Antibody variants against the thiamine biosynthesis protein ThiS

The target, ThiS from Bacteroidota, has the sequence: MITVNLNQEQYQLNNESSVQDFINHIQVSSNGIAIAINQQIISKANWNKQKLQNGDSILIIKATQGG

The starting binder is an antibody Fv with these heavy and light variable domains: VH: QVQLVQSGAEVKKPGASVKVSCKASGYTFTSSSLHWVRQAPGQGLEWMGYINPGNGIAKYAQNFQDRVTMTRDTSISTAYMELSRLRSDDTAVYYCARMQIVSGEKMSNYWGQGTTVTVSS VL: DIVMSQSPSSLSASVGDRVTITCKSSQSLYISDIGKNALAWYQQKPGKSPKLLIYWASNRQSGVPDRFSGSGSGTDFTLTISSLQPEDFATYYCQQRISNRTFGQGTKLEIK

In silico complex, binder last:
């Protein structure tokens, strides 16, 4: 099991979980969002391939954020 | 209030190592990456790398890969940058910084006060 | 690695002038998923740590005066100061924020 952070909340996931697995786990729409892991952008094309690590900080960025 | 308070100035000889500390307060230390940036006298800003304080994993700029180590102690909310095999051109001010990609809040981008490291024989 | 190049390296200007600084990146900073460019501008005065001015290429950070504006997309970006004030004499850096945090070499703005 790994633990990842989204904002101030922790989530437990299986080892080898991808960014896509996490998005599916929390049931967030993928439309109009970008994902940053530890403040580095992960393109949507790589969500299935990008493995999460224990202690990763995940940021969901919405197209309207910052406005 | 977010604060990043760095250790004091260092004077080192060539070939030595220096370890700079950065104590964080005012936010959850493990919730965001902490970056290290240096600036030689009269020169620009040079990104050295970052650490994820949650798991201790770091990523380094290519030209520092062989000589830099970034660590942290979560029990005291402190990050460390150690640069080994110092040369005279490592003389610089070293900063720790939060540089979150989504900015707009006061606390999303914050820099330590800087640590002057002087390397001379 | 993404290389950031600024132009000019330095310039002299008078209070009240309009100043334009350009920044080019070796790779696109555009994030199509959200329609934003991961480009920031910093101001640094001697002996001080850098201060964030602009993020997402055009958004002013809280507390930054309206005379500062950013524009551009993809690989070409511009910082404009519309009416230069005495406190604006500083060095300005662009920074990419897609991965890592690579800076341009800086533009020193001096009083004429």
């Amino acid at each position: 099991m790994i633990t990842v952070n989204l904002n101030q909340e922790q989530y437990q996931l299986n080892n080898e979980s991808s960014v896509q697995d996490f998005i599916n786990h929390i049931q967030v729409s993928s439309n109009g969002i970008a994902i940053a892991i530890n403040q580095q952008i992960i393109s949507k094309a790589n969500w299935n391939k990008q493995k999460l690590q224990n202690g990763d900080s995940i940021l969901i960025i919405k197209a309207t954020q910052g406005g | 209030q977010v604060q990043l308070v760095q250790s004091g100035a260092e004077v080192k000889k060539p070939g030595a190592s220096v370890k700079v500390s950065c104590k964080a307060s005012g936010y959850t230390f493990t919730s965001s990456s902490l970056h290290w940036v240096r600036q030689a006298p009269g020169q620009g800003l040079e990104w050295m790398g970052y650490i994820n304080p949650g798991n201790g994993i770091a990523k380094y700029a290519q030209n520092f890969q062989d000589r830099v180590t970034m660590t942290r102690d979560t029990s005291i909310s402190t990050a460390y940058m150690e640069l080994s095999r110092l040369r005279s051109d490592d003389t610089a001010v070293y900063y720790c910084a939060r540089m979150q990609i989504v900015s707009g809040e006061k606390m999303s981008n914050y820099w330590g006060q800087g640590t002057t490291v002087t390397v001379s024989s | 690695d993404i290389v950031m190049s600024q132009s000019p390296s330095s310039l002299s200007a008078s209070v009240g002038d309009r100043v334009t600084i350009t920044c080019k990146s070796s790779q696109s900073l555009y994030i199509s998923d959200i329609g934003k460019n991961a480009l920031a501008w910093y101001q640094q005065k001697p002996g001080k740590s850098p201060k964030l001015l602009i993020y997402w290429a055009s958004n002013r950070q809280s507390g930054v005066p309206d005379r500062f504006s950013g524009s551009g997309s993809g690989t070409d970006f511009t910082l404009t100061i519309s009416s230069l004030q005495p406190e604006d004499f500083a060095t300005y850096y662009c920074q990419q924020r897609i991965s890592n945090r690579t800076f341009g070499q800086g533009t020193k703005l001096e009083i004429k």

Binder residues carry the prefix H: or L: for the heavy or light chain, target residues carry none, and numbering is sequential along each chain. All structures and binding outcomes are computed predictions, untested by experiment.

The site takes in the target loop from Asn38 to Ile41, the strand residues Ile33, Ala34, Leu59, Ile61 and Lys62, and the loop residue Ala63. In the starting design, which is the first lead, CDR-H1 and CDR-H2 meet Asn38, while CDR-L3 runs along Gln39 to Ile41. CDR-H3, CDR-L1 and CDR-L2 cover the neighbouring hydrophobic side chains. Each round mutates the current lead and is compared with it.

Round 1. L:R101L, in CDR-L3, is predicted to bind worse and is dropped. L:Arg101 donates a hydrogen bond to the backbone of Gln39, which a leucine side chain cannot do. Losing that bond is a plausible cause, although the variant cannot be placed on the target reliably enough to read its contacts.

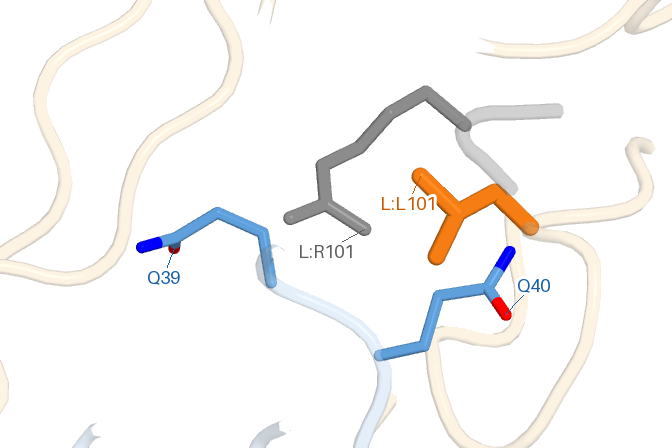
L:R101L beside Gln39 and Gln40, with the old side chain in gray, the new one in orange and target residues in blue. Dashes in these pictures mark polar contacts in a single prediction; only those that persist from model to model count as bonds in the text.

Round 2. The framework mutation L:Y55E leaves predicted binding about the same, and the lead stands. The tyrosine only grazes Gly66, and the glutamate finds no lasting partner. Elsewhere, H:Asn52 stops packing against Asn38. Position L:55 seems too peripheral for this exchange of a ring for a charge to matter.

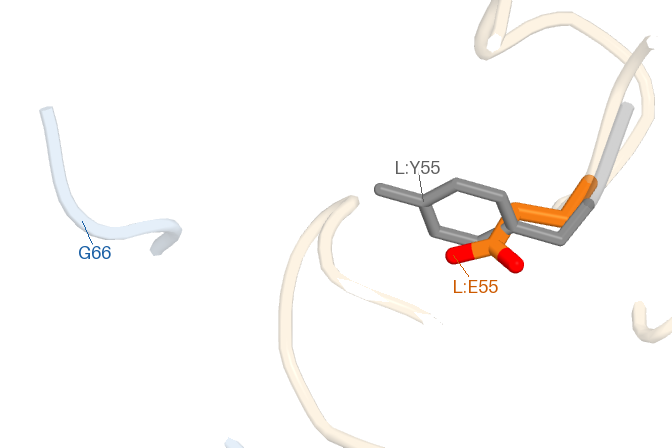
L:Y55E with target Gly66.

Round 3. H:S31I, in CDR-H1, makes no appreciable difference to predicted binding and is not kept. Both residues hydrogen-bond to Ser57 through their own backbone, which probably explains why a small polar side chain can give way to a larger hydrophobic one.

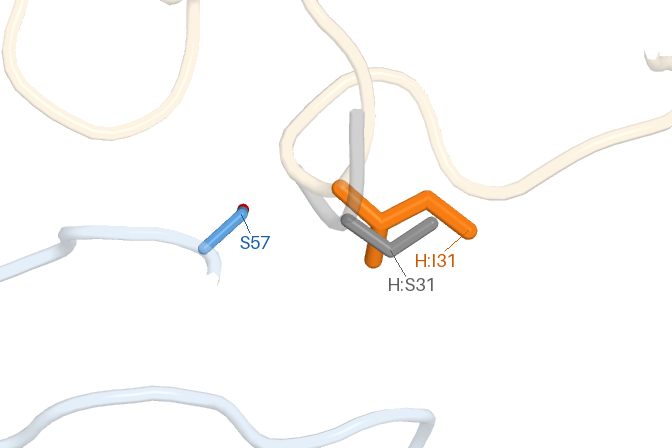
H:S31I with target Ser57.

Round 4. With H:V102I, in CDR-H3, the design is predicted to bind much as before, so valine stays. Valine rests against Leu59 and Ile61, whereas isoleucine keeps only Ile61. Either branched hydrophobic residue appears to suit this strand, and the extra carbon brings no evident benefit.

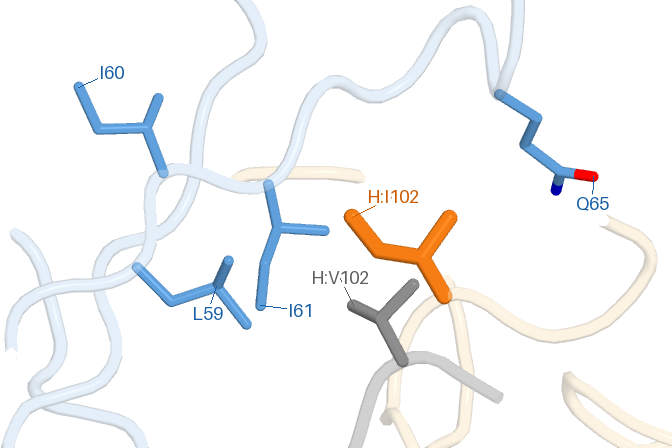
H:V102I with target Leu59, Ile60, Ile61 and Gln65.

Round 5. H:N52T, in CDR-H2, is predicted to bind about as well as the current lead, which is retained. The asparagine packs against Asn38 and hydrogen-bonds to it and to the Gly55 backbone, while threonine preserves only the packing. New hydrogen bonds from the H:Thr30 backbone to Ser57 and from H:Asn55 to Asp56 may compensate.

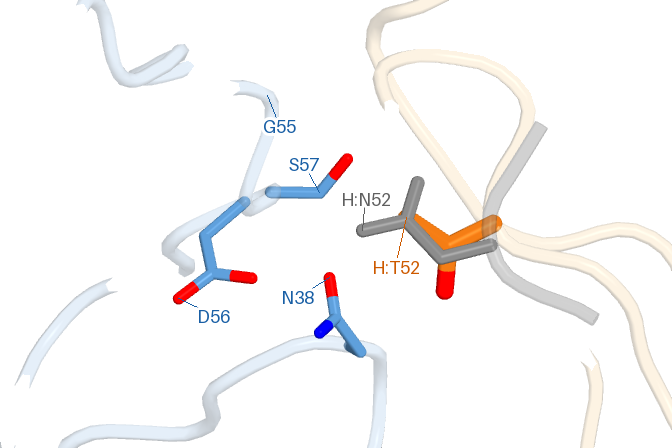
H:N52T with target Asn38, Gly55, Asp56 and Ser57.

Round 6. L:R97F, in CDR-L3, is predicted to bind better and becomes the current lead. The arginine merely brushes Gln39, and the phenylalanine is similarly marginal against Gln39 and Ile41, so direct contacts do not explain the gain. Elsewhere, H:Ile101 gains packing against Leu59, and H:Glu105 against Lys62 and Ala63. The bond from H:Ser31 to Ser57 disappears, as does the packing of H:Asn52 with Asn38 and of H:Val102 with Ile61. The uncharged ring may act indirectly, by changing how CDR-H3 sits.

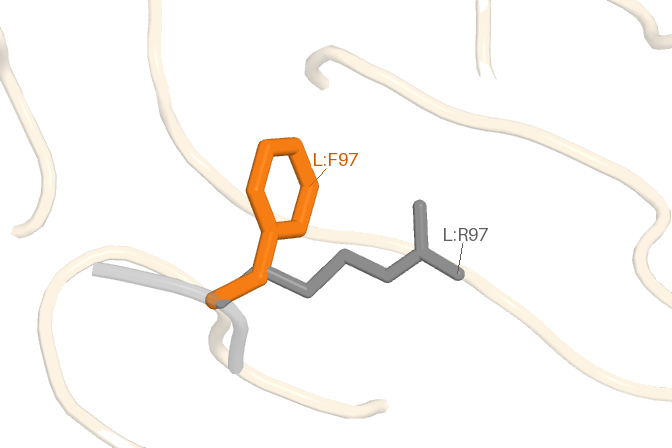
L:R97F, with no target residue near enough to be drawn.

Round 7. The pair H:E105N+L:R101N, in CDR-H3 and CDR-L3, is predicted to bind worse, and neither mutation is kept. H:Glu105 lies against Lys62 and Ala63 and hydrogen-bonds to the side chain and backbone of Thr64, but its replacement bonds only to the Lys62 backbone. L:Asn101 loses the arginine's bond to Gln39 and scarcely reaches Gln40. Ile41 also loses packing from H:Ile101 and L:Ile98, although H:Asn52 gains it on Asn38 and L:Ile34 on Lys62. Shorter reach could matter at either position, and the effects cannot be separated.

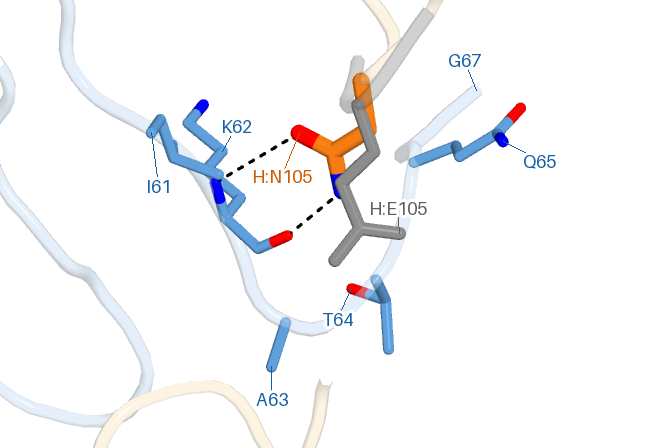
H:E105N with target Ile61, Lys62, Ala63 and Thr64.

Round 8. H:E105D has little effect on predicted binding, and the lead is unchanged. Aspartate keeps the negative charge and the hydrogen bond to the Thr64 side chain, but gives up the backbone bond and the packing against Lys62 and Ala63. H:Asn52 again settles against Asn38. The glutamate's extra length thus appears dispensable.

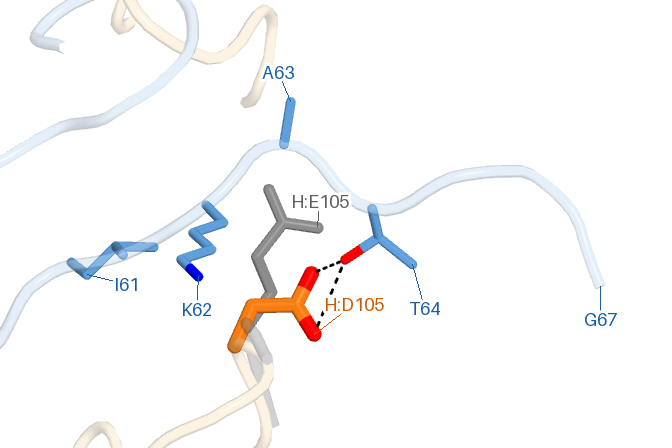
H:E105D with target Ile61, Lys62, Ala63 and Thr64.

Round 9. The CDR-L1 variant L:I34M is predicted to bind worse and is set aside. In the current lead, L:Ile34 sits against target Ile33 and Ala34. Methionine keeps Ala34 but trades Ile33 for Ile61, and H:Glu105 loses its packing with Lys62. Since both side chains are hydrophobic, shape is the likelier cause, with compact, branched isoleucine fitting this patch better than a long, flexible chain.

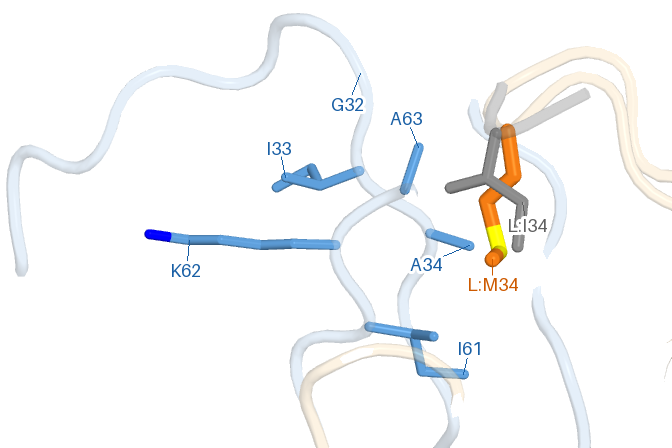
L:I34M with target Ile33, Ala34, Ile61 and their neighbours.

Round 10. H:G104R, in CDR-H3, is predicted to bind far better and is carried forward. Glycine has only glancing contact with Lys62 and Thr64, whereas arginine packs against Ala63 and hydrogen-bonds to its backbone. The adjacent H:Glu105 releases Lys62, Ala63 and the Thr64 side chain. Farther away, H:Ser33 bonds to the Asn38 backbone, H:Asn52 packs against Asn38, and L:Asp33 meets Gly32. A long side chain probably fills space that glycine leaves empty, and it may also steady the loop.

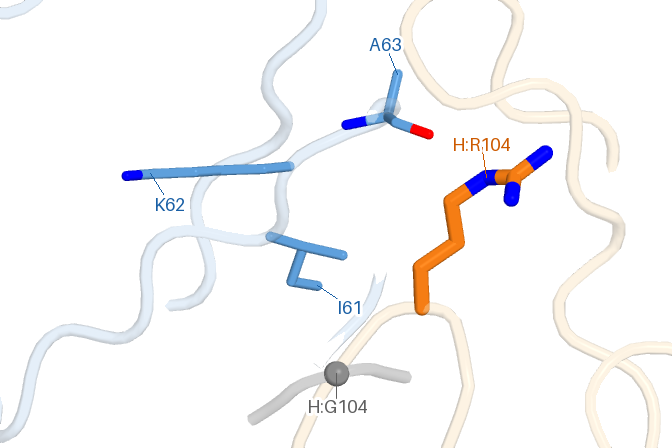
H:G104R with target Ile61, Lys62 and Ala63, the old binder superimposed on the new pose.

Round 11. With H:S33V, in CDR-H1, the design is predicted to bind better and takes over as the current lead. Serine's hydrogen bond to the Asn38 backbone gives way to valine's packing against Asn38 and Gln39, and L:Ile98 gains packing with Ile41. Polar residues also offer carbon surface, and covering it here seems to be worth more than a hydroxyl bond that must compete with water.

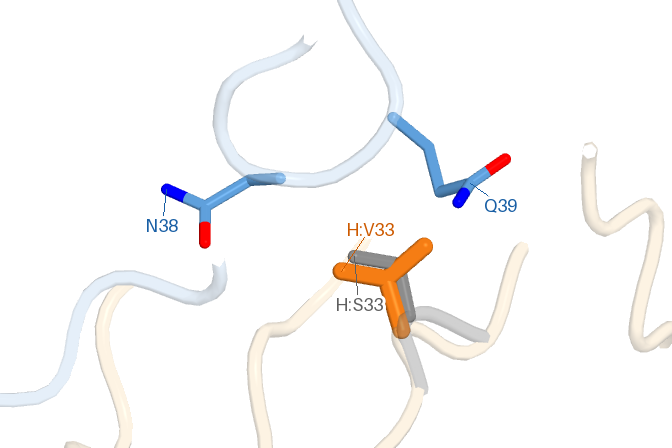
H:S33V with target Asn38 and Gln39.

Round 12. H:R104Y is predicted to bind about equally well, so arginine remains. In this lead the arginine simply rests against Ala63. Tyrosine covers both Ala63 and Lys62, while L:Asp33 loses contact with Gly32. The tie suggests that the advantage over glycine comes from bulk against Ala63 more than from positive charge.

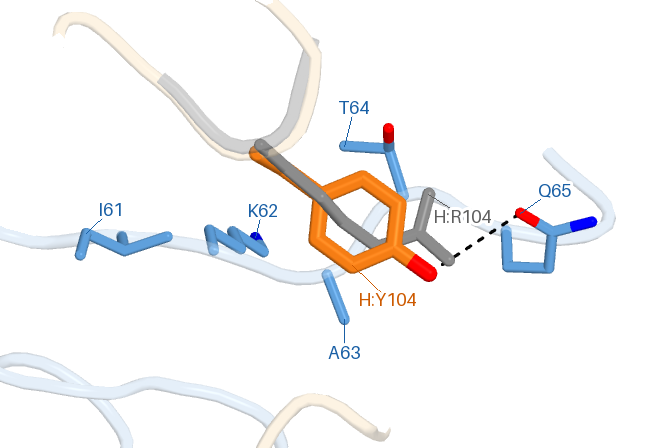
H:R104Y with the target stretch from Ile61 to Gln65.

Round 13. L:R101Y leaves predicted binding essentially level and is not adopted. Tyrosine preserves the hydrogen bond to the Gln39 backbone and adds packing against that residue, while L:Ile98 loses its packing with Ile41 and L:Ser99 its bond to Gln40. Read alongside the leucine and asparagine variants, this suggests that L:101 needs a donor long enough to reach Gln39, whether charged or neutral.

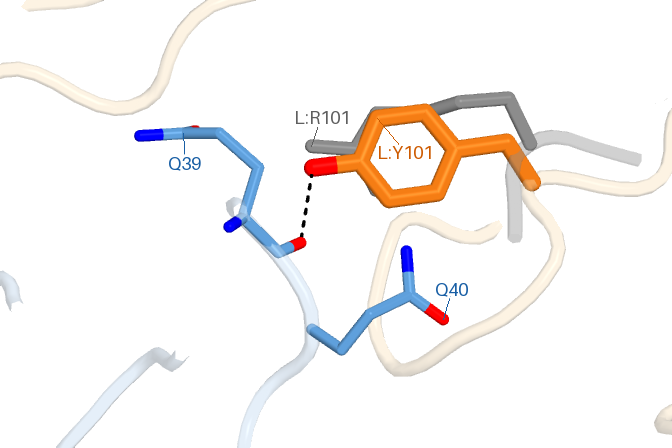
L:R101Y with target Gln39 and Gln40.

Round 14. H:V33T is predicted to bind on a par with the current lead, which keeps its valine. Threonine has nearly the same shape, with a hydroxyl in place of a methyl, and it holds the packing against Asn38 but not Gln39. Covering Asn38 may therefore be the more important part of this position's role.

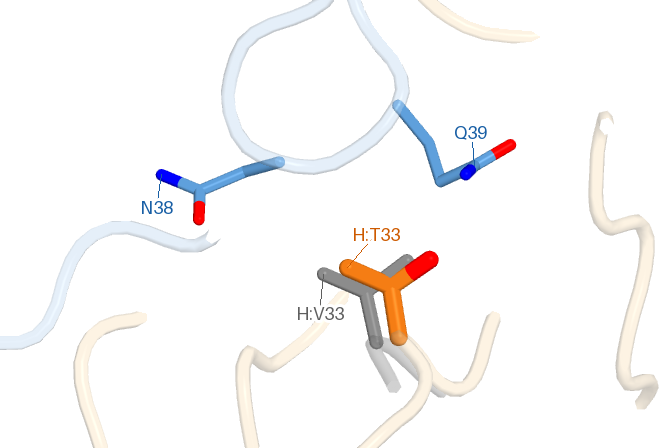
H:V33T with target Asn38 and Gln39.

Round 15. H:V33L brings no clear change in predicted binding, and the lead holds. Like valine, leucine contacts Asn38 and Gln39. H:Lys59 gains a hydrogen bond to Gln40, but H:Tyr50 loses packing against Asn38 and Gln40, and H:Ile101 against Ile41. The larger residue seems to be accommodated through adjustments that roughly cancel.

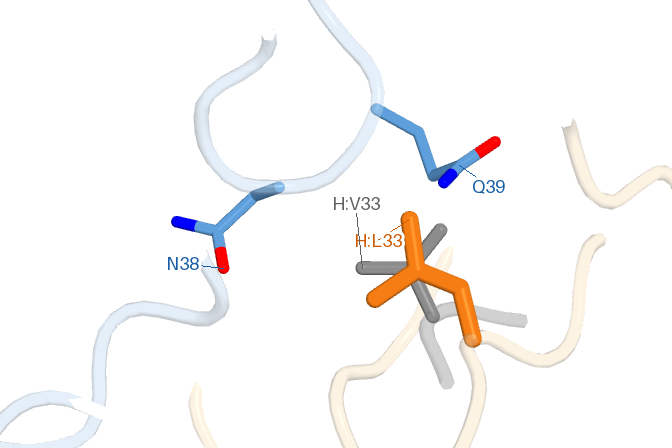
H:V33L with target Asn38 and Gln39.

Round 16. The CDR-L3 pair L:I98Y+L:N100G is predicted to bind better, and both mutations enter the lead. Tyrosine, like isoleucine, packs against Ile41 and shares a backbone-to-backbone hydrogen bond with it. Glycine keeps the bond that the asparagine's backbone makes to Gln40. Elsewhere, H:Arg104 recovers its bond to the Ala63 backbone, while H:Ile101 loses packing with Ile41 and L:Ser99 its bond to Gln40. The preserved local contacts do not explain the gain, and neither mutation can be credited alone.

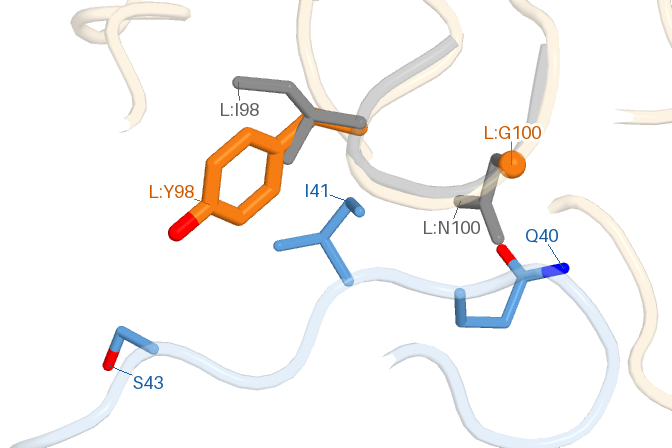
L:I98Y+L:N100G with target Gln40, Ile41 and Ser43.

Round 17. H:I101R, in CDR-H3, is predicted to bind far worse and is rejected. The isoleucine lies against Leu59 and Ile61 while its backbone hydrogen-bonds to Gln39. The arginine variant yields no dependable model of the complex, so its contacts are unknown. Forcing a long, charged group against this hydrophobic strand is the likely difficulty.

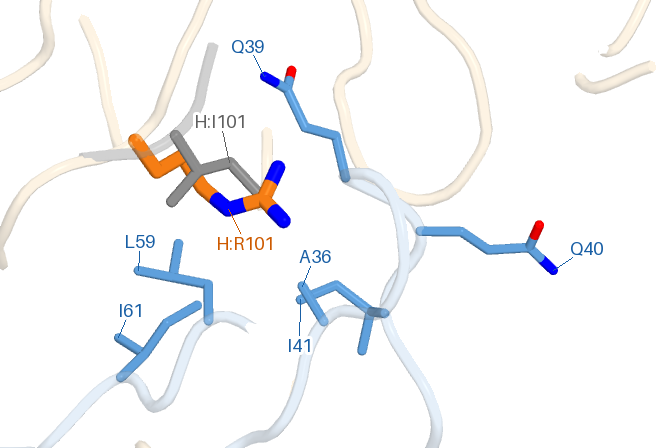
H:I101R with target Gln39, Ile41, Leu59, Ile61 and nearby residues.

The best design overall is the lead from round 16, which carries H:S33V+H:G104R+L:R97F+L:I98Y+L:N100G. It is predicted to bind far better than the starting design, and its interface is modelled with confidence.

Its sequences are: VH: QVQLVQSGAEVKKPGASVKVSCKASGYTFTSSVLHWVRQAPGQGLEWMGYINPGNGIAKYAQNFQDRVTMTRDTSISTAYMELSRLRSDDTAVYYCARMQIVSREKMSNYWGQGTTVTVSS VL: DIVMSQSPSSLSASVGDRVTITCKSSQSLYISDIGKNALAWYQQKPGKSPKLLIYWASNRQSGVPDRFSGSGSGTDFTLTISSLQPEDFATYYCQQFYSGRTFGQGTKLEIK

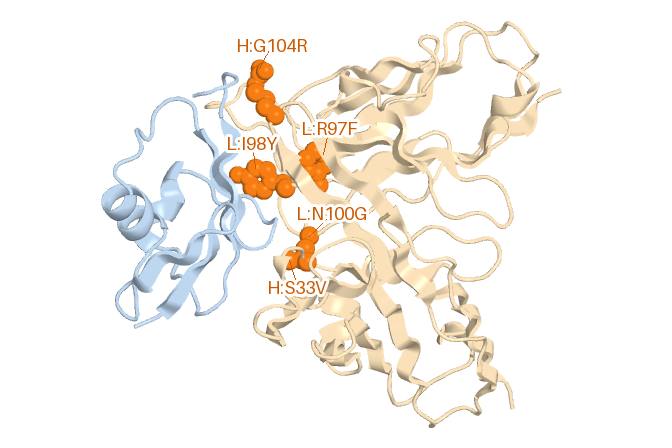
The whole final complex, with the target in pale blue, the binder in pale orange and the side chains that differ from the start as orange spheres.

Against ThiS, the predictions favor hydrophobic cover over the strands, with H:Ile101 on Leu59 and Ile61, L:Ile34 on Ile33 and Ala34, and L:Trp56 on Ile61. They also favor a large side chain at H:104 against Ala63, where arginine gives the largest single predicted gain and tyrosine serves about as well.

Along the loop from Asn38 to Ile41, they favor a residue at H:33 that packs against Asn38 (valine, threonine or leucine) and a long hydrogen-bond donor at L:101 for the Gln39 backbone (arginine or tyrosine). CDR-L3 holds Gln40 and Ile41 partly through its own backbone, and it fares best with phenylalanine at L:97 and the combination of L:Tyr98 and L:Gly100. The single substitutions tried at H:31, H:52, H:102, H:105 and L:55 make little difference.

The predictions argue against arginine at H:101, methionine at L:34, leucine at L:101 and paired asparagines at H:105 and L:101, and against leaving glycine at H:104 or serine at H:33.